The starting design is a 68-residue helical minibinder that lies against a bacterial archease domain-containing protein, making its contacts through its second and third helices.

Target sequence: MLKYKFLSHPADLKMRVWGKNQKELFINASRGMMAFLYSNCSKAGPLLKKPAKINLKAADIKALTVDWLSELLYLSDAKNICFDRFNFKKITAREIQAEVFGCPAKAQRDIKAVTYHGLEIKQTKTGWQAVILFDI

Starting binder: NDRRERRRFRRLIAFLERLLDQEDPEEFEEGIEEVREERLQFDAEYAEIIRLAIFRVRKEHLRRRRAQ

In silico complex, binder last:
């Protein structure tokens, strides 16, 4: 099952994401965003000992998706970490409590923002699917 | 009530902008969390603008601290 794919767009970074459930969809979206930012995320050295904590509440799943990716983007920049492991203590349509883990890395590209523009997130017969637009 | 929401929005954005001057990272993030709590009280259009403003302010605050 394909996890994410970058799509053609004239100005921004567009990504389609799949997951068997909401948790896998969010993990796969996170990994796609990190793969754009960093060349060697999955080959990183020793795991940082201390996870970053993310606690979020949102009005709906679209807002939660944008808030989640935006927090990851910020923390990745602030800490110079490529996040690739995620422990969700709680994940619902409107709330996340999570610990996120990764390795030190130097970003090769930049994302200015995660946007609502053209955002789609839906259940399908085979699982979940999203389309996400990043301002670059 | 639309005028009241717009006034609350403007106050919140002004607070967020002043938060850029907070030098203590813990106090800065506490202020950010207050803005997040207040955001929950706005309709979707305002909430989206506030979310982006929070992200931009945190990035600018980080940029300023790195420049020291």
């Amino acid at each position: 099952m394909l996890k994410y794919k970058f799509l053609s767009h004239p100005a921004d970074l567009k990504m389609r994401v799949w997951g068997k459930n909401q948790k896998e969809l969010f993990i796969n979206a996170s990994r796609g965003m990190m793969a754009f930012l960093y060349s060697n995320c999955s080959k990183a050295g020793p795991l940082l000992k201390k996870p970053a904590k993310i606690n979020l509440k949102a009005a709906d799943i679209k807002a939660l998706t944008v808030d989640w990716l935006s927090e990851l983007l910020y923390l990745s920049d602030a800490k110079n970490i490529c996040f690739d492991r995620f422990n969700f203590k709680k994940i619902t349509a409107r709330e996340i409590q999570a610990e996120v883990f990764g390795c030190p890395a130097k970003a090769q590209r930049d994302i200015k923002a995660v946007t609502y523009h053209g955002l789609e997130i839906k259940q399908t017969k085979t699982g979940w699917q999203a389309v996400i637009l990043f301002d670059i | 009530n639309d005028r009241r929401e717009r006034r609350r929005f403007r106050r919140l954005i002004a607070f967020l902008e002043r938060l850029l001057d907070q030098e203590d990272p813990e106090e800065f993030e506490e202020g950010i969390e207050e803005v997040r709590e207040e955001r929950l009280q706005f309709d979707a259009e305002y909430a989206e603008i506030i979310r982006l403003a929070i992200f931009r302010v945190r990035k600018e605050h980080l940029r300023r601290r790195r420049a020291q």

Along binder helix 3, E48 rests on target Y116, R51 on target V66, and F55 on target S70, L73 and Y74. Binder R58 pairs with target E71 and leans on Y74, while binder K59, L62 and R66 gather around target D77. From helix 2, binder R36 and R39 form salt bridges with target E71 and D67, respectively.

Every structure and binding outcome here comes from computation, not measurement. Each candidate is compared with the parent sequence, the best design up to that point.

The first candidate, R39N + E48H, alters the binder's salt bridge to target D67 and its contact with target Y116. Our calculations indicate that the pair favors complex formation, and it becomes the parent sequence. N39 makes no steady contact, and H48 stays on Y116. Binder L40 now reaches target A58, and binder R51 settles on target A63 and D67. This added packing may offset the lost bridge, but neither mutation can be credited alone.

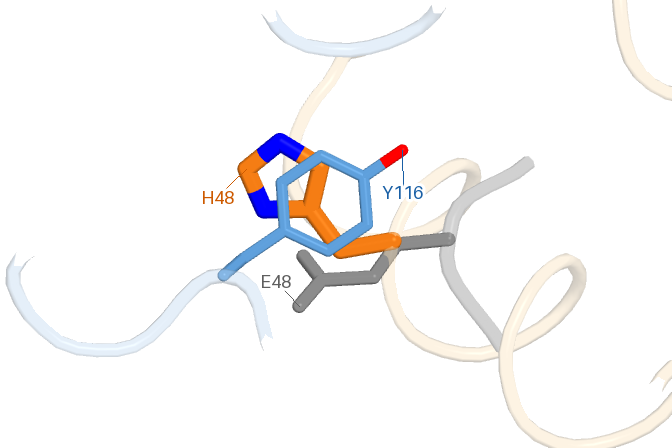
E48H beside target Y116, with the old side chain gray, the new one orange and target residues blue, as in all close-ups. Throughout, dashed lines are the polar contacts of just the one model drawn; the text follows the consensus of the predictions, so the two can differ.

R36H + R58E replaces the binder arginines that pair with target E71, of which R58 also touches target Y74. The predicted effect on binding is a large reduction, and no reliable pose emerges. Removing positive charge and placing an acid near E71 is plausibly repulsive, though the mutations are not separated here.

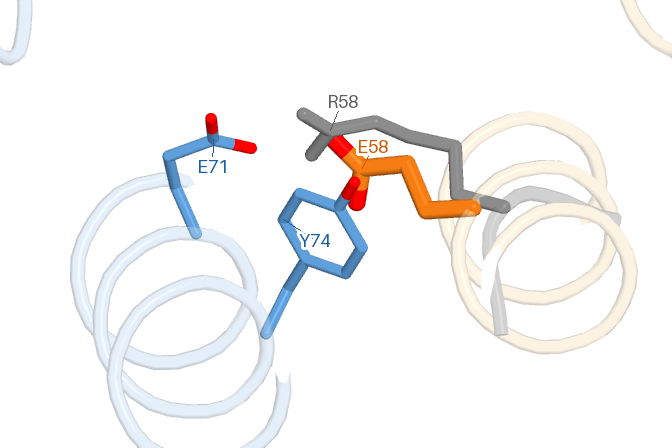
R58E with target E71 and Y74.

L40E puts a carboxylate where the binder's leucine rests on target A58. In terms of predicted binding, it is a long step backward. E40 finds no steady partner, and binder R51 leaves target Y116, although binder L52 gains that ring and binder K59 pairs with target D110. A charged group is probably a poor match for this small nonpolar contact.

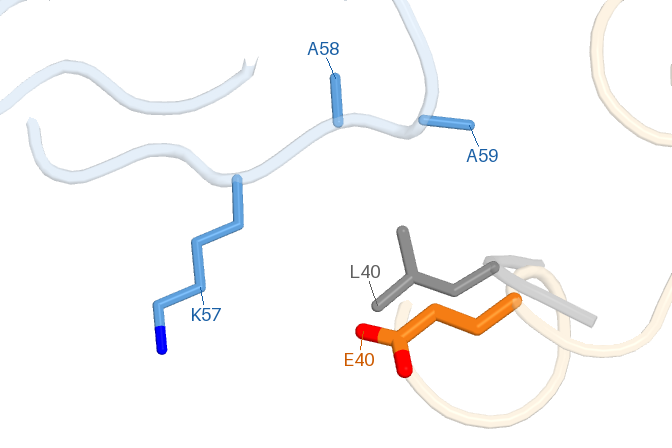
L40E with target K57, A58 and A59.

R58Y exchanges the binder arginine spanning target E71 and Y74 for an aromatic residue. The calculations indicate that this disfavors complex formation. Y58 packs against target Y74, D77 and A78 and hydrogen bonds to the latter two, but the pose shifts. Helix 2 gains contacts with Y74, while links to target A58, A63 and D67 are lost and position 58 releases E71. The ring's new contacts seem to cost more elsewhere than they return.

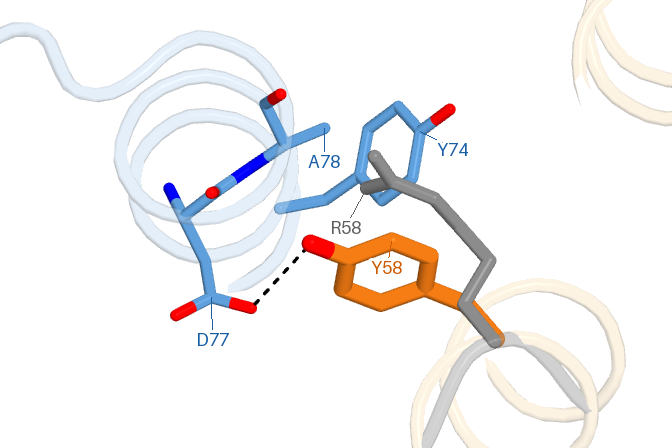
R58Y with target Y74, D77 and A78, the old binder laid onto the new pose.

E29D + R51K shortens a binder glutamate that grazes target Y74 and replaces the arginine lying across target A63, V66, D67 and Y116. The modelled effect on binding is a reduction. D29 has no steady contact, K51 retains only D67, with its salt bridge, and binder L40 slips off target A58. The thinner contact may matter, but the loss cannot be assigned to either mutation.

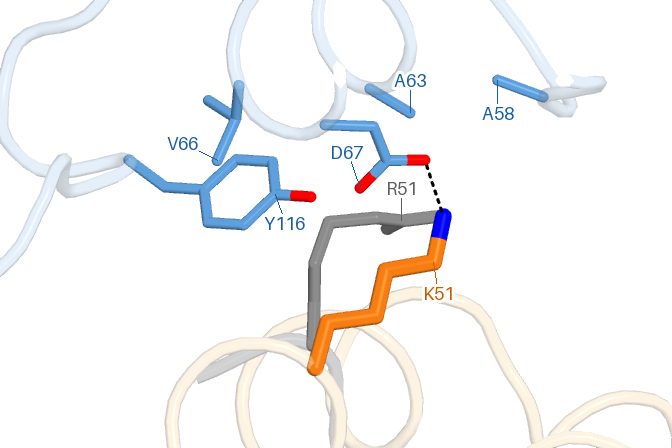
R51K with target A58, A63, V66, D67 and Y116.

R58M removes the binder charge facing target E71 while leaving a long chain beside target Y74. For predicted binding, this is a step back from the parent sequence. M58 still lies on Y74, and binder L40 gains target K57, but binder R51 loses target Y116. Methionine probably supplies the packing without the polar partner that E71 prefers.

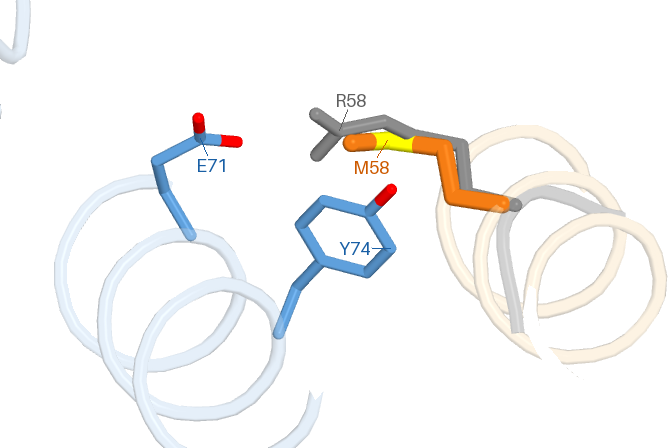
R58M with target E71 and Y74.

L62Y enlarges the binder leucine seated against target Y74, D77 and A78. Our calculations indicate that it strongly disfavors complex formation. The binder has no dependable placement, so there are no new contacts to read. The site may be too tight for a rigid ring.

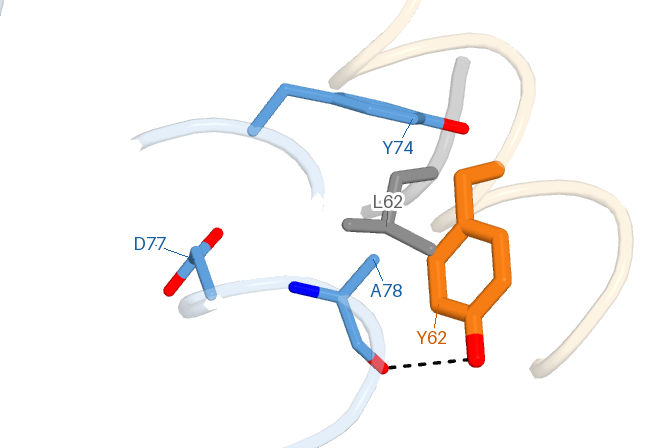
L62Y with target Y74, D77 and A78.

F55L changes the binder ring that covers target S70, L73, Y74 and A113. The effect on computed binding is a steep reduction. L55 reaches only A113, and binder K59 abandons target D77 for D110 and the backbone of I111. Leucine is hydrophobic too, but apparently lacks the breadth to span this patch between target helix and strand.

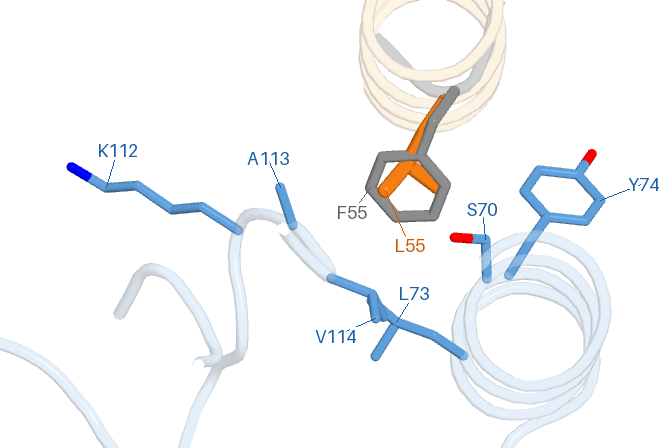
F55L with target S70, L73, Y74, K112, A113 and V114.

R58S places a small polar residue where the binder's arginine meets target E71 and Y74. Predicted binding falls far behind that of the parent sequence, and the model settles on no convincing pose. Serine can hydrogen bond, but is probably too short to reach E71 or cover Y74.

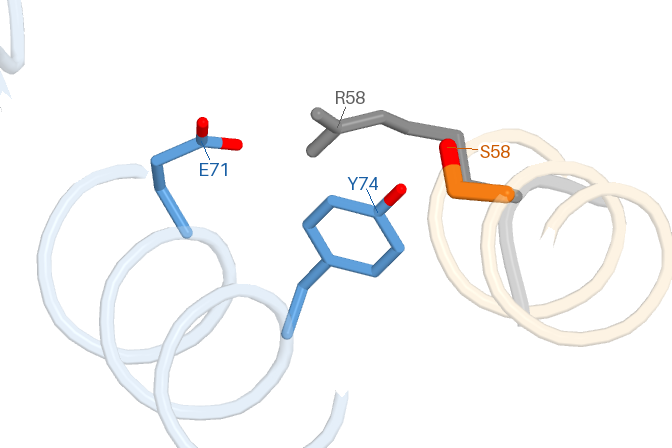
R58S with target E71 and Y74.

R66V replaces the binder arginine that pairs with target D77 and hydrogen bonds to the backbone of D77 and A78. The calculations weigh heavily against this complex and yield no trustworthy pose. Valine has neither the charge nor the side-chain donors that appear to secure this end of the interface.

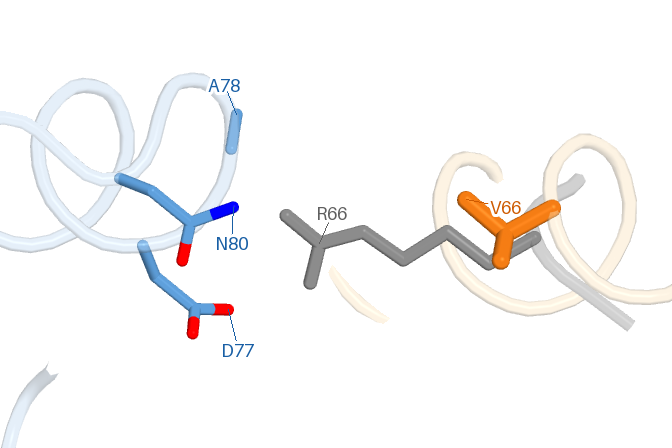
R66V with target D77, A78 and N80.

R58Q substitutes a neutral amide for the binder arginine at target E71 and Y74. The predicted effect on binding is an improvement, and the mutation joins the parent sequence. Q58 hydrogen bonds to E71 and still lies on Y74, while binder R36 and L40 gain packing on target L56 and K57, respectively. A positive charge thus seems unnecessary here if the side chain has suitable reach and a donor at its tip.

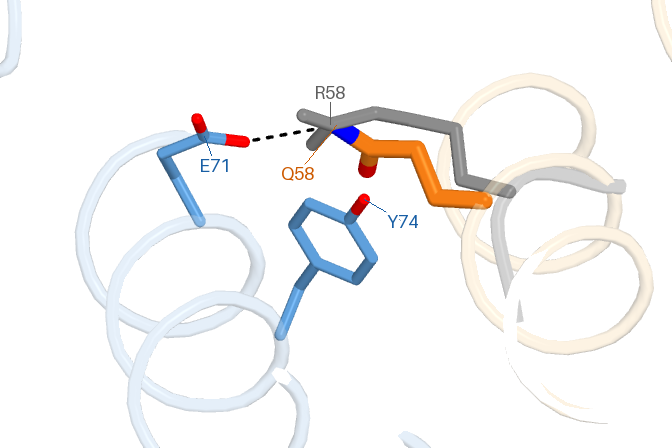
R58Q with target E71 and Y74.

H48R lengthens the binder residue resting on target Y116. In terms of modelled binding, it improves on the parent sequence and is carried forward. R48 keeps the Y116 contact, and binder E29 gains a hydrogen bond to target Y74. Arginine's flat guanidinium group can lie well against an aromatic ring, although the contacts do not establish this as the cause.

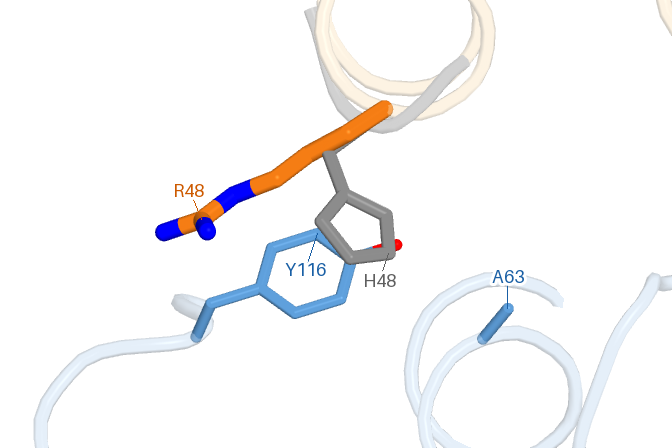
H48R with target A63 and Y116.

Q58M removes the binder amide that bonds to target E71 and rests on Y74. Our calculations indicate that it strongly disfavors complex formation. M58 keeps only Y74, binder E29 and F55 both lose that ring, and binder R36 leaves target L56. Methionine has now fallen short of both arginine and glutamine, which suggests that the polar link to E71 helps hold its neighbors in place.

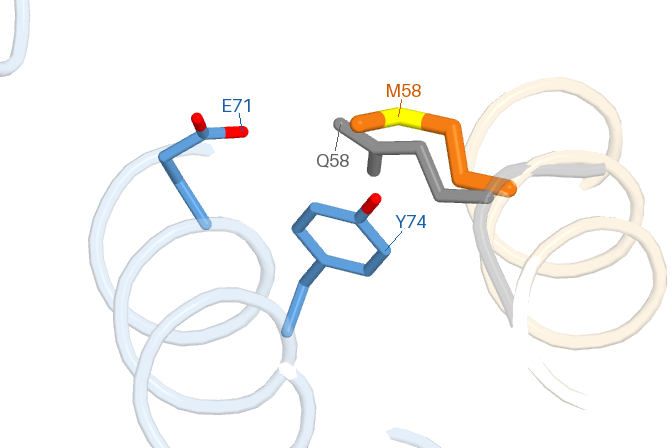
Q58M with target E71 and Y74.

I13M alters a residue in binder helix 1 that has no steady contact with the target. The computed effect on binding is an improvement, so the mutation is kept. M13 also stays clear of the target, and the contacts offer no explanation for the gain.

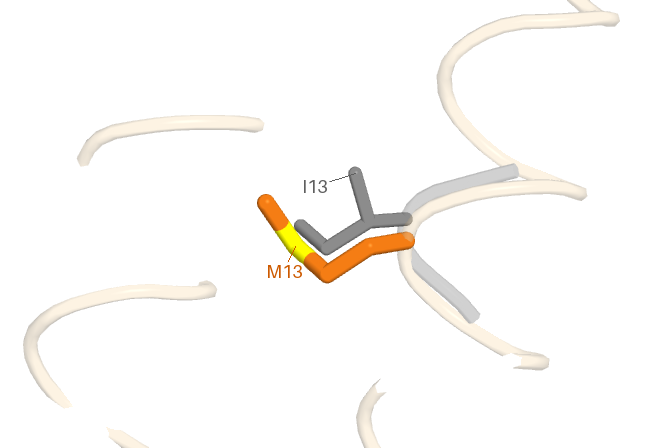
I13M, with no target residue close enough to be drawn.

K59M neutralizes the binder lysine that forms a salt bridge with target D77. In predicted binding, it is a major step backward. M59 packs against target Y74 and D77, but nonpolar contact is probably a poor substitute for charge pairing beside a carboxylate.

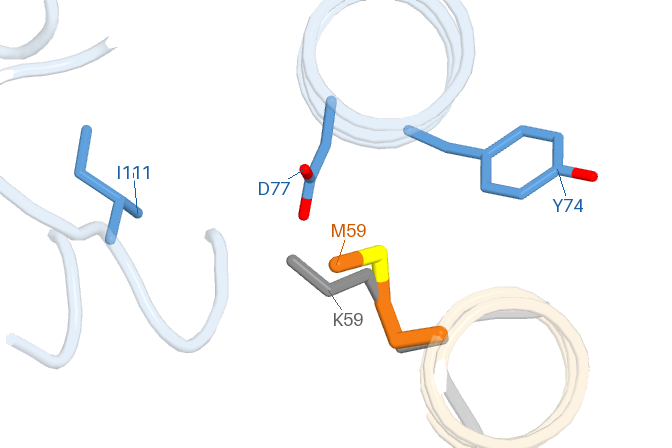
K59M with target Y74, D77 and I111.

R66I puts a branched hydrocarbon in place of the binder arginine that engages the side chain and backbone of target D77. The calculations indicate that complex formation is greatly disfavored. I66 makes no steady contact. As with valine, the likely problem is the loss of a long, charged hydrogen-bond donor.

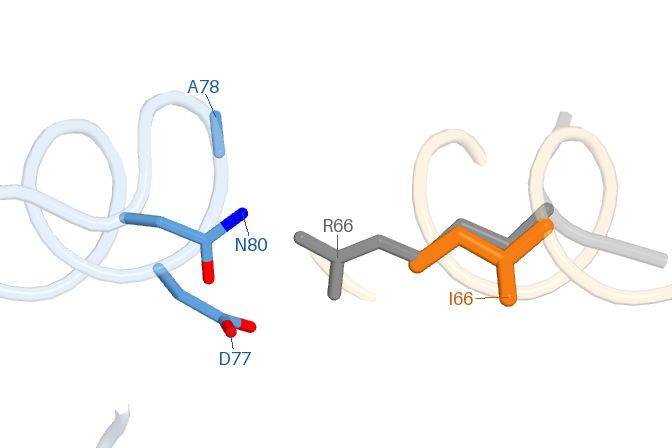
R66I with target D77, A78 and N80.

E5D + L52Q changes a binder glutamate with no steady target contact and a binder leucine lying on target Y116. The expected effect on binding is a reduction. D5 remains out of contact, and Q52 still touches Y116. An amide may suit the ring less well than leucine does, but a contribution from E5D cannot be excluded.

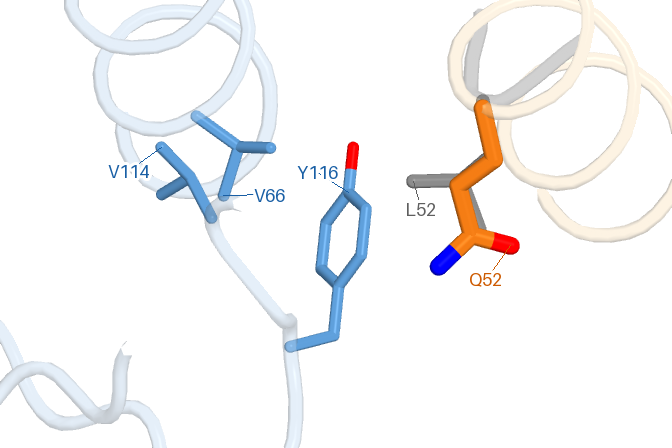
L52Q with target V66, V114 and Y116.

Q58I introduces a β-branched residue where the binder's glutamine meets target E71 and Y74. As modelled, binding drops far below that of the parent sequence, with no well-defined pose. Isoleucine cannot donate a side-chain hydrogen bond to E71, and its bulk near the backbone may fit poorly.

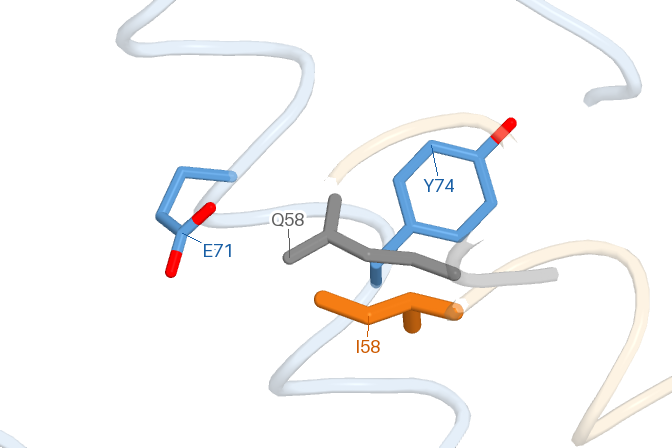
Q58I with target E71 and Y74.

R51G deletes the binder side chain that packs on target A63 and D67, pairs with D67 and hydrogen bonds to target Y116. Our calculations indicate that it favors complex formation, and it enters the parent sequence. G51 only grazes D67, but binder R48 now forms a salt bridge with target D60, and binder F55 extends onto target K112. Removing a long side chain may let these neighbors settle better, an opening that lysine would not have offered.

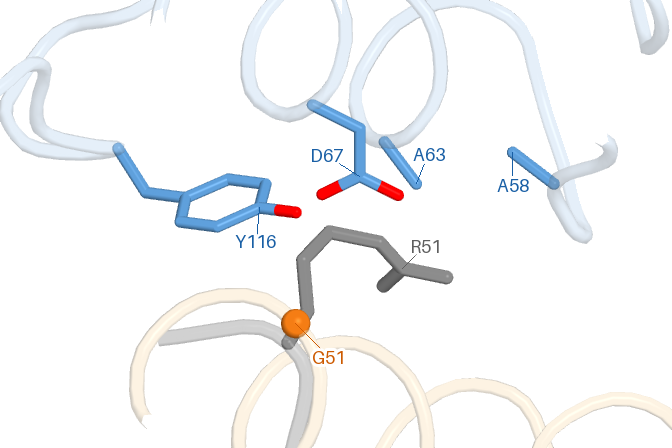
R51G with target A58, A63, D67 and Y116.

This candidate is the best overall. It carries I13M + R39N + E48R + R51G + R58Q relative to the start, has a confidently modelled interface and is predicted to bind far better.

Final binder: NDRRERRRFRRLMAFLERLLDQEDPEEFEEGIEEVREENLQFDAEYARIIGLAIFRVQKEHLRRRRAQ

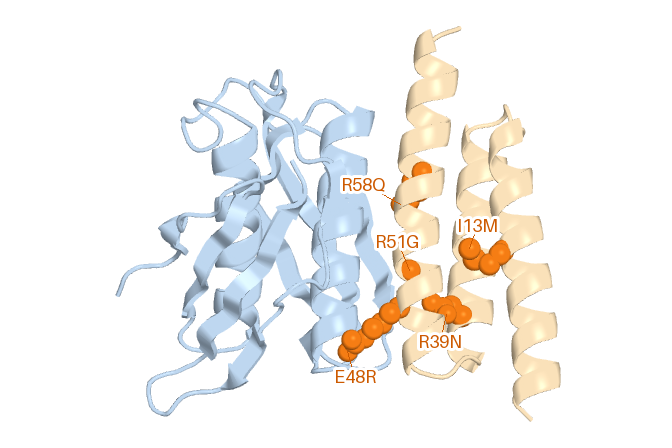
The final complex, with the target pale blue, the binder pale orange and side chains that differ from the start as orange spheres.

For this target, the predictions favor an interface carried by binder helix 3. They call for a broad aromatic residue at binder position 55 over target S70, L73, Y74, K112 and A113, and leucine at 62 against target Y74, D77 and A78. Target D77 is best served by positive side chains, lysine at binder 59 and arginine at 66. Binder position 58 needs a long, flexible donor for target E71, with glutamine ahead of arginine.

Near target Y116 and D60, the models prefer binder R48, with glycine at 51 and, less certainly, leucine at 52. Helix 2 adds support through binder E29 at target Y74, binder R36 at target E71 and binder L40 at target K57, whereas salt bridges to target D67 appear dispensable. The predictions argue against an acid at binder position 40, leucine at 55, tyrosine at 62, nonpolar residues at 59 or 66, and short, nonpolar or aromatic residues at 58.